Shaping a minibinder against a DUF1016 N-terminal domain

Let us begin with a phenylalanine. It sits on a helix of our target, a DUF1016 N-terminal domain-containing protein, and all three helices of our 74-residue minibinder reach it.

Here is the target: MKNNETQMSQNNDFDGLVAHIQQTQDVLQNNARLVINRHVTAKAWLTGYYIVEYEQKGADRAKYGEQLLKKLAEKLKDKKTFSYRSLNIYRKFYLTYPA

And here is the starting binder: DEEEEELIRAAFRTFELLRAYEEVIDDDEDDEENDEEEDELYDELLKFFDDFHKKNGGKSSIIRDFIIKYIKNQ

A model of the two together, with the target as the first chain:
């Protein structure tokens, strides 16, 4: 009897502890996901913006079209993030939602 | 305002597709299933941009302002 009430009280306190820890993790994970989404969106849009700005402001630079994206992919260090395909996506993203 | 809200909701779909694509290209596993998923997401993104531009191109400034606000976290 007494052990059961003590155990139930400990279970309620322990269940509360578990719930607080889980809620804290859920909140922080959701916040991290939102930050990652904002980072990805900012990277894509701003990268596209700078590519398009470069193309528009340089007469000789405009001649390089598709070659520009390939040269840029070769020069940038992060090859996974800044492959030709990714740069094409970023350029089109900005053109869809231009400044 | 209702039209603007629908445009913003469509922009969120763009953001989630971009996130999914970025996760696939950042994956260290180089296998054919990952390459197929990358190809599918790439094609889906290009189609989404084209369809959105055809349907909503005149409202790009509204979305631009939303993107800037979204990036800044309000």
């Amino acid at each position: 009897m007494k052990n059961n009430e003590t155990q139930m009280s400990q279970n309620n306190d322990f269940d509360g502890l578990v719930a607080h820890i889980q809620q804290t993790q859920d909140v922080l994970q959701n916040n991290a996901r939102l930050v990652i989404n904002r980072h990805v969106t900012a990277k894509a849009w701003l990268t596209g913006y700078y590519i398009v700005e470069y193309e528009q402001k340089g007469a000789d630079r405009a001649k390089y079209g598709e070659q520009l994206l390939k040269k840029l992919a070769e020069k940038l260090k992060d090859k996974k993030t800044f492959s030709y395909r990714s740069l094409n996506i970023y350029r089109k993203f900005y053109l869809t939602y231009p400044a | 305002d209702e039209e603007e809200e629908e445009l913003i909701r469509a922009a969120f779909r763009t953001f989630e597709l971009l996130r999914a694509y970025e996760e696939v290209i950042d994956d260290d596993e180089d296998d054919e299933e990952n390459d197929e998923e990358e190809d599918e997401l790439y094609d889906e993104l290009l189609k989404f941009f084209d369809d959105f531009h055809k349907k909503n191109g005149g409202k790009s400034s509204i979305i631009r302002d939303f993107i800037i606000k979204y990036i800044k976290n309000q």

That residue is the target's Phe93. Its neighbors Ile89 and Tyr97 extend the nonpolar surface, and arginines and lysines line the edges. Every structure and binding effect we discuss is computed, and none is measured. Each trial mutates the best binder so far, which we call the parent sequence.

Trial 1. We change isoleucine 25 to leucine in the binder's first helix, where it grazes the target's Lys80, Thr81 and Ser86. This binder is predicted to underperform the parent sequence. No reliable complex emerges, and such faint contacts do not explain why.

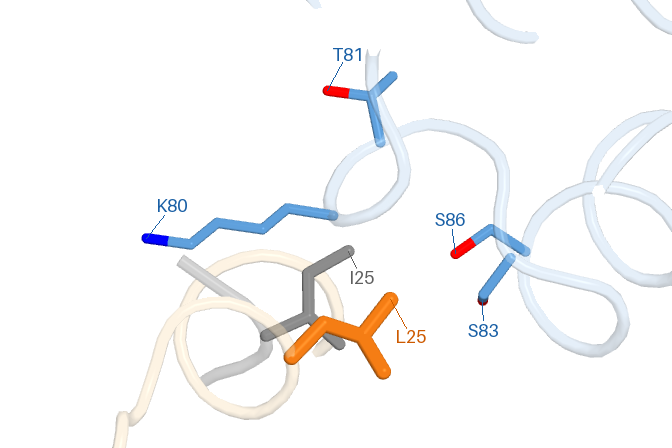
Isoleucine 25 to leucine near Lys80, Thr81 and Ser86, with the old side chain gray, the new one orange and the target's residues blue. Only one of the repeated predictions is pictured each time, with dashes for its possible hydrogen bonds; only those that persist from model to model count as bonds in the text.

Trial 2. In the same helix, we change leucine 18 to phenylalanine. The leucine rests against the target's Ala44 and Phe93. The variant is expected to associate less readily than the parent sequence. Its placement is uncertain; perhaps the ring is hard to accommodate among these particular neighbors.

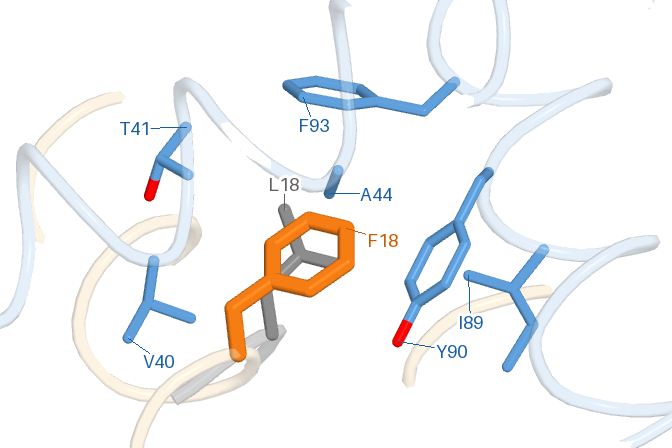
Leucine 18 to phenylalanine, with the target's Ala44, Ile89 and Phe93.

Trial 3. Now we take tyrosine 70 to phenylalanine, in the third helix, where the ring lies against the target's Arg38. The predicted effect is about neutral. The new ring keeps Arg38 and adds Asn37 and Thr41, suggesting that the hydroxyl is dispensable in this setting. We keep the tyrosine.

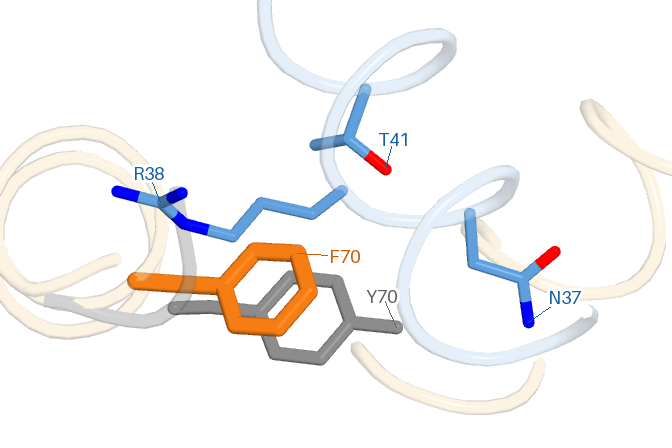
Tyrosine 70 to phenylalanine, with the target's Asn37, Arg38 and Thr41.

Trial 4. In the second helix, we change phenylalanine 49 to valine. The ring covers the target's Lys92, Phe93 and Thr96. Predicted binding strength is lower than for the parent sequence. No dependable pose is found, plausibly because valine is too short to span that patch.

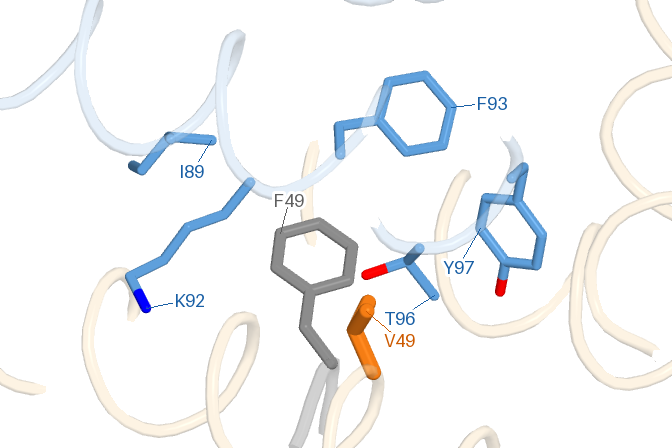
Phenylalanine 49 to valine, overlaid on the parent's pose beside the target's Lys92, Phe93 and Thr96.

Trial 5. We combine tyrosine 21 to phenylalanine, glutamate 22 to tyrosine and aspartate 26 to tyrosine. Tyr21 hydrogen-bonds to the target's Ser86 and touches Ile89. Glu22 meets the target's Val40, forms a salt bridge with Lys43 and hydrogen-bonds to Tyr90, while Asp26 brushes Lys80. Modelled affinity falls, and the docking is unresolved. Removing polar partners may be costly, but we cannot blame any single mutation.

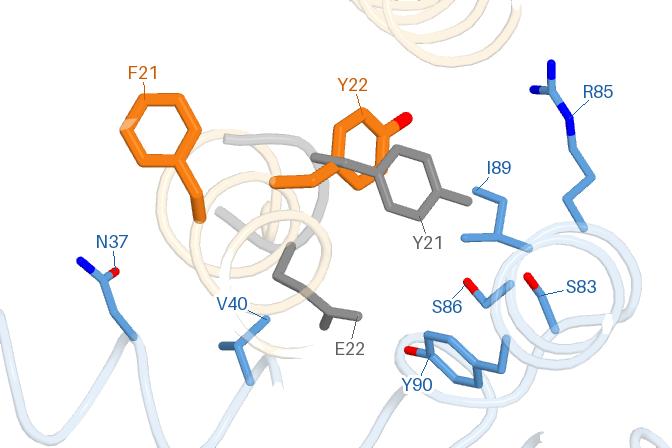
Glutamate 22 to tyrosine and tyrosine 21 to phenylalanine, overlaid on the parent's pose near the target's Val40, Ser86 and Tyr90.

Trial 6. Next come glutamate 16 to tryptophan, glutamate 38 to asparagine and isoleucine 63 to tyrosine. The glutamates pair with the target's Arg33 and Arg85 respectively, Glu16 also bonds to Asn37, and Ile63 leans on Tyr97. Should we adopt these, the target is expected to be held more weakly. The model settles on no convincing arrangement. Lost charge pairing or added bulk could be responsible.

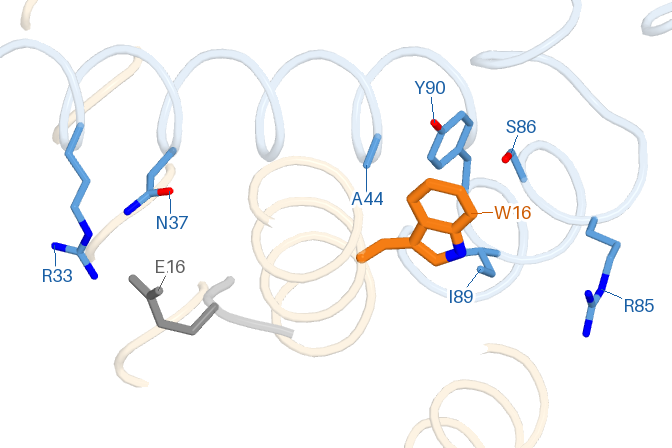
Glutamate 16 to tryptophan, overlaid on the parent's pose near the target's Arg33 and Asn37.

Trial 7. We change tyrosine 42 to leucine in the second helix. The tyrosine lies along the target's Arg85 and Ile89 and hydrogen-bonds to Asn88. This binder trails the parent sequence in predicted binding, with no trustworthy pose. Leucine offers neither a flat ring nor a hydroxyl, and either loss may matter.

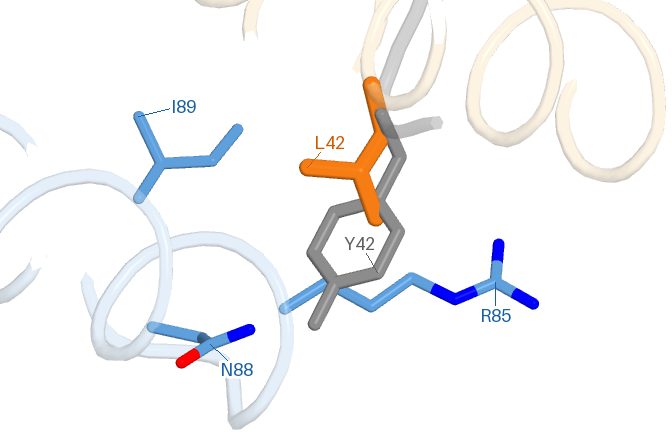
Tyrosine 42 to leucine, with the target's Arg85, Asn88 and Ile89.

Trial 8. In the third helix, we take isoleucine 67 to arginine. The isoleucine nestles against the target's Thr41, Trp45 and Phe93. The variant is modelled as associating less readily. Its position is unclear, but a long, charged side chain probably suits this largely nonpolar patch poorly.

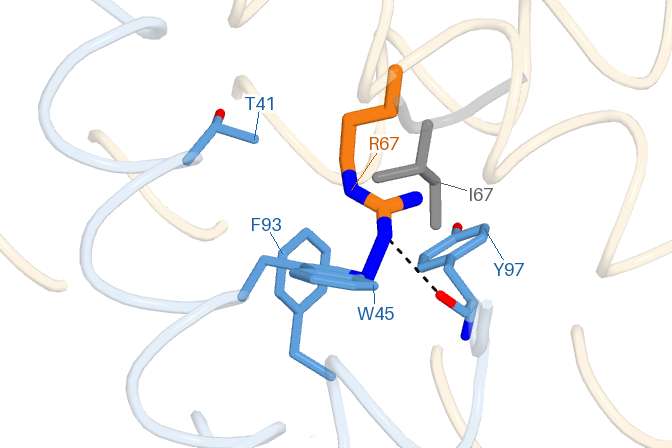
Isoleucine 67 to arginine, with the target's Thr41, Trp45 and Phe93.

Trial 9. We combine arginine 19 to histidine, glutamate 22 to threonine and phenylalanine 49 to glutamine. Arg19 bonds to the target's Asn37 and lies against the like-charged Arg33; Glu22 pairs with Lys43, and Phe49 covers Phe93. The prediction is unfavorable, and no clear complex forms. This fits the earlier losses involving binder positions 22 and 49, without isolating either.

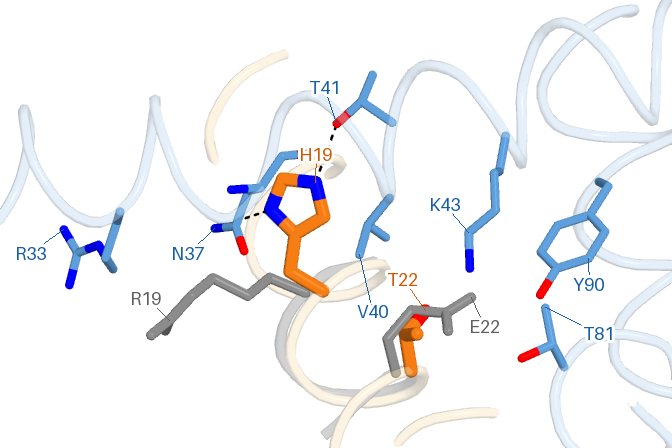
Arginine 19 to histidine and glutamate 22 to threonine, with the target's Arg33, Asn37 and Lys43.

Trial 10. In the first helix, we change threonine 14 to methionine. The threonine touches the target's Phe93 and hydrogen-bonds to Tyr97. Computed binding strength seems level with the parent sequence. Methionine contacts both rings, so extra packing may offset the lost bond. Threonine stays, and our parent is still the starting binder.

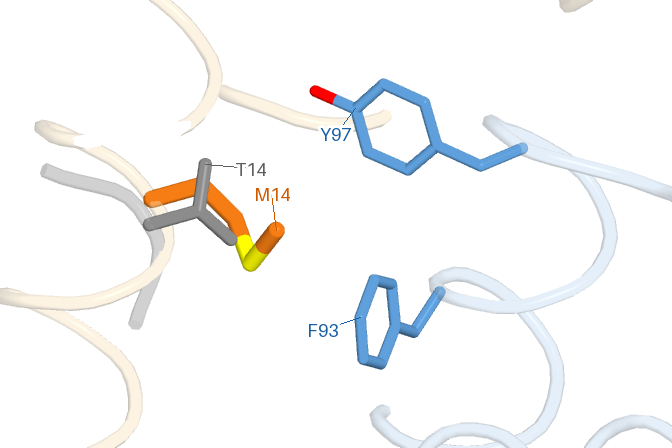
Threonine 14 to methionine, with the target's Phe93 and Tyr97.

Trial 11. We take leucine 45 to isoleucine, in the second helix, opposite the target's Ile89. Predicted affinity rises, and this becomes the parent sequence. Isoleucine touches the same partner, while the binder's Tyr21 actually lets go of the target's Ser86. The contacts alone do not explain the gain.

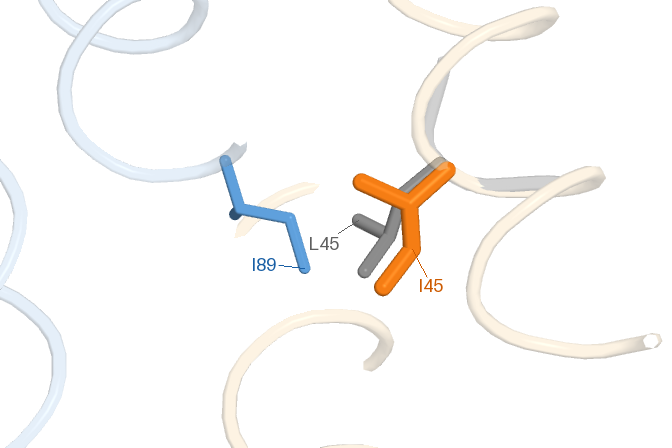
Leucine 45 to isoleucine, with the target's Ile89.

Trial 12. We change isoleucine 63 to valine, in the third helix, against the target's Tyr97. With this mutation, the target is expected to be held far more tightly, and we carry it forward. Valine retains Tyr97, which the binder's Phe49 now also reaches. The binder's Glu22 and Arg64 gain hydrogen bonds to the target's Thr81 and Pro98 backbone respectively, and Arg19 no longer crowds the target's Arg33. Trimming one carbon may let the whole binder settle better.

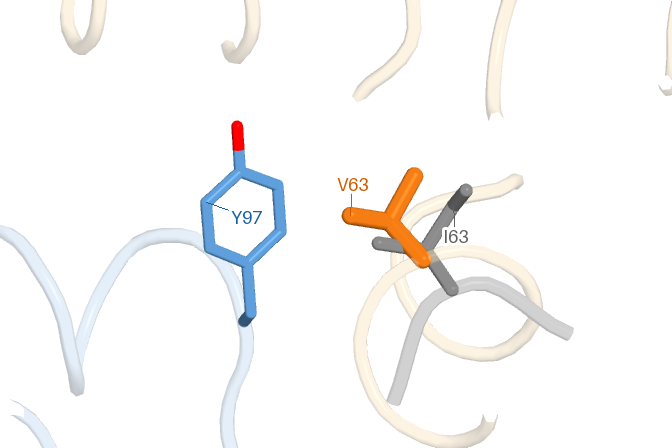
Isoleucine 63 to valine, with the target's Tyr97.

Trial 13. On this parent, we revisit leucine 18 to phenylalanine, still facing the target's Ala44 and Phe93. The variant is predicted to underperform the parent sequence by a wide margin. Again there is no credible pose, so the ring may still lack room.

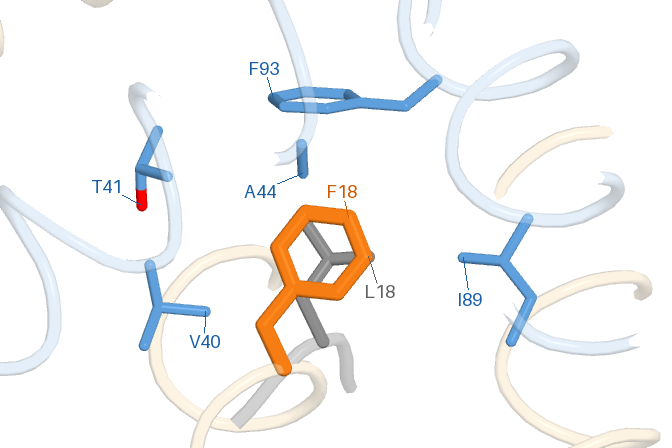
Leucine 18 to phenylalanine, with the target's Val40, Ala44 and Phe93.

Trial 14. We also revisit tyrosine 70 to phenylalanine, where the tyrosine now touches the target's Arg38 and Thr41. The variant is expected to associate less readily. It adds contact with the target's Asn37 and a backbone hydrogen bond to Arg38, but the binder's Leu18 leaves the target's Ala44. A once neutral swap may now shift the central packing.

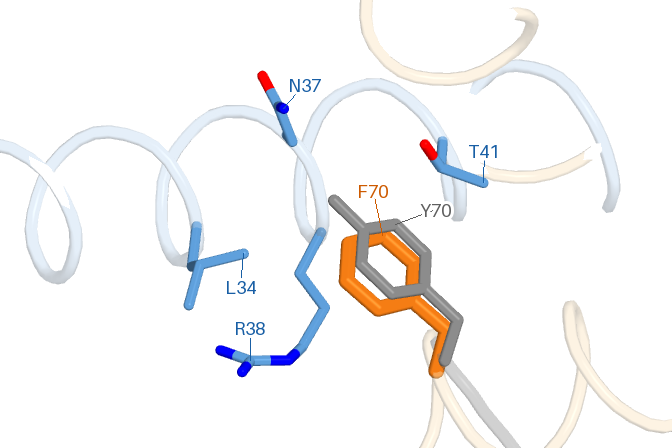
Tyrosine 70 to phenylalanine, with the target's Asn37, Arg38 and Thr41.

Trial 15. We combine phenylalanine 15 to isoleucine, leucine 18 to phenylalanine and isoleucine 25 to leucine. Phe15 rests on the target's Thr41, Leu18 on Ala44 and Phe93, and Ile25 skims Lys80, Thr81 and Ser86. The prediction is favorable, and all three enter the parent sequence. Phe18 keeps the leucine's partners and adds the target's Ile89 and Tyr90, while Tyr21 regains the target's Ser86. Ile15 and Leu25 make only glancing contact. Two of these mutations lost ground alone, so shrinking position 15, one helical turn away, may make room for Phe18, though no variant isolates that.

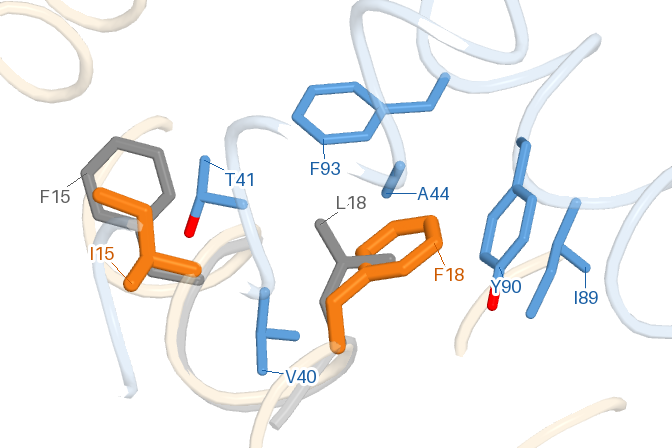
Leucine 18 to phenylalanine and phenylalanine 15 to isoleucine, with the target's Thr41, Ala44, Tyr90 and Phe93.

Trial 16. We change isoleucine 67 to phenylalanine, where the isoleucine now meets the target's Trp45 and Phe93. Modelled binding strength is lower than for the parent sequence. The ring keeps Phe93 and gains Thr41 and Tyr97, but abandons Trp45. The binder's Glu22 and His53 also lose hydrogen bonds to the target's Thr81 and Thr96 respectively. As with arginine, a larger side chain seems to fit poorly.

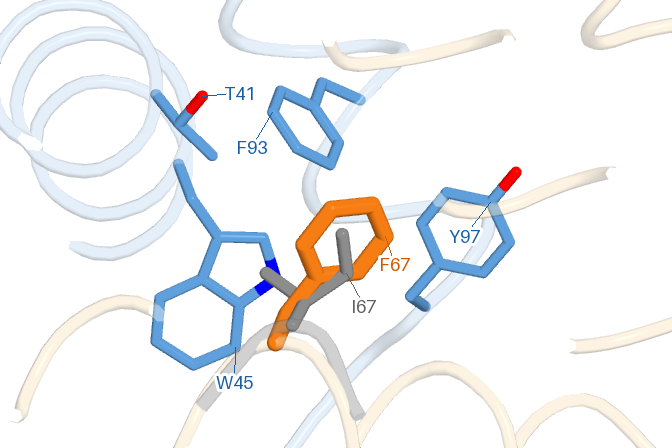
Isoleucine 67 to phenylalanine, with the target's Thr41, Trp45, Phe93 and Tyr97.

Our best design is therefore that of trial 15, carrying Ile15, Phe18, Leu25, Ile45 and Val63. Its interface is confidently modelled, and it is predicted to bind far better than the starting binder.

Here is its sequence: DEEEEELIRAAFRTIELFRAYEEVLDDDEDDEENDEEEDELYDEILKFFDDFHKKNGGKSSIVRDFIIKYIKNQ

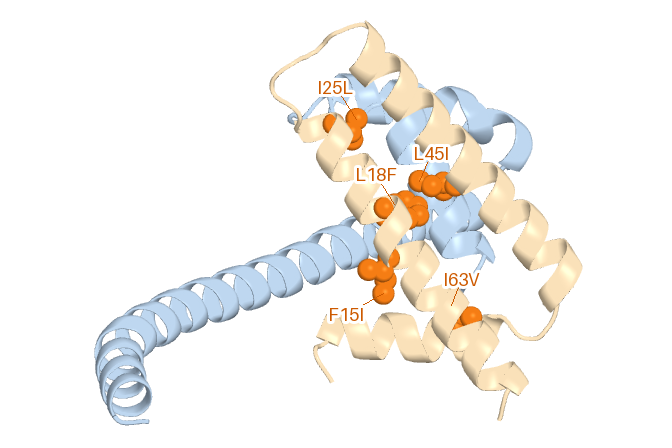
The final complex, with the target pale blue, the binder pale orange and the side chains that differ from the start as orange spheres.

So what does this target want? The predictions favor nonpolar cover for its Ile89, Phe93 and Tyr97, with a ring at binder position 49 and compact, branched side chains at 45, 63 and 67. They favor phenylalanine at 18 only in the company of Ile15 and Leu25. Around the rim, they favor keeping the binder's Tyr42 by the target's Arg85 and Asn88, and Tyr70 by Arg38. Binder Tyr21 and Glu22, facing the target's Ser86 and Lys43, also look worth keeping, though neither is tested alone. The predictions argue against shrinking the rings at 42 or 49, against charge or bulk at 67, and against assuming that a mutation behaves alike among different neighbors.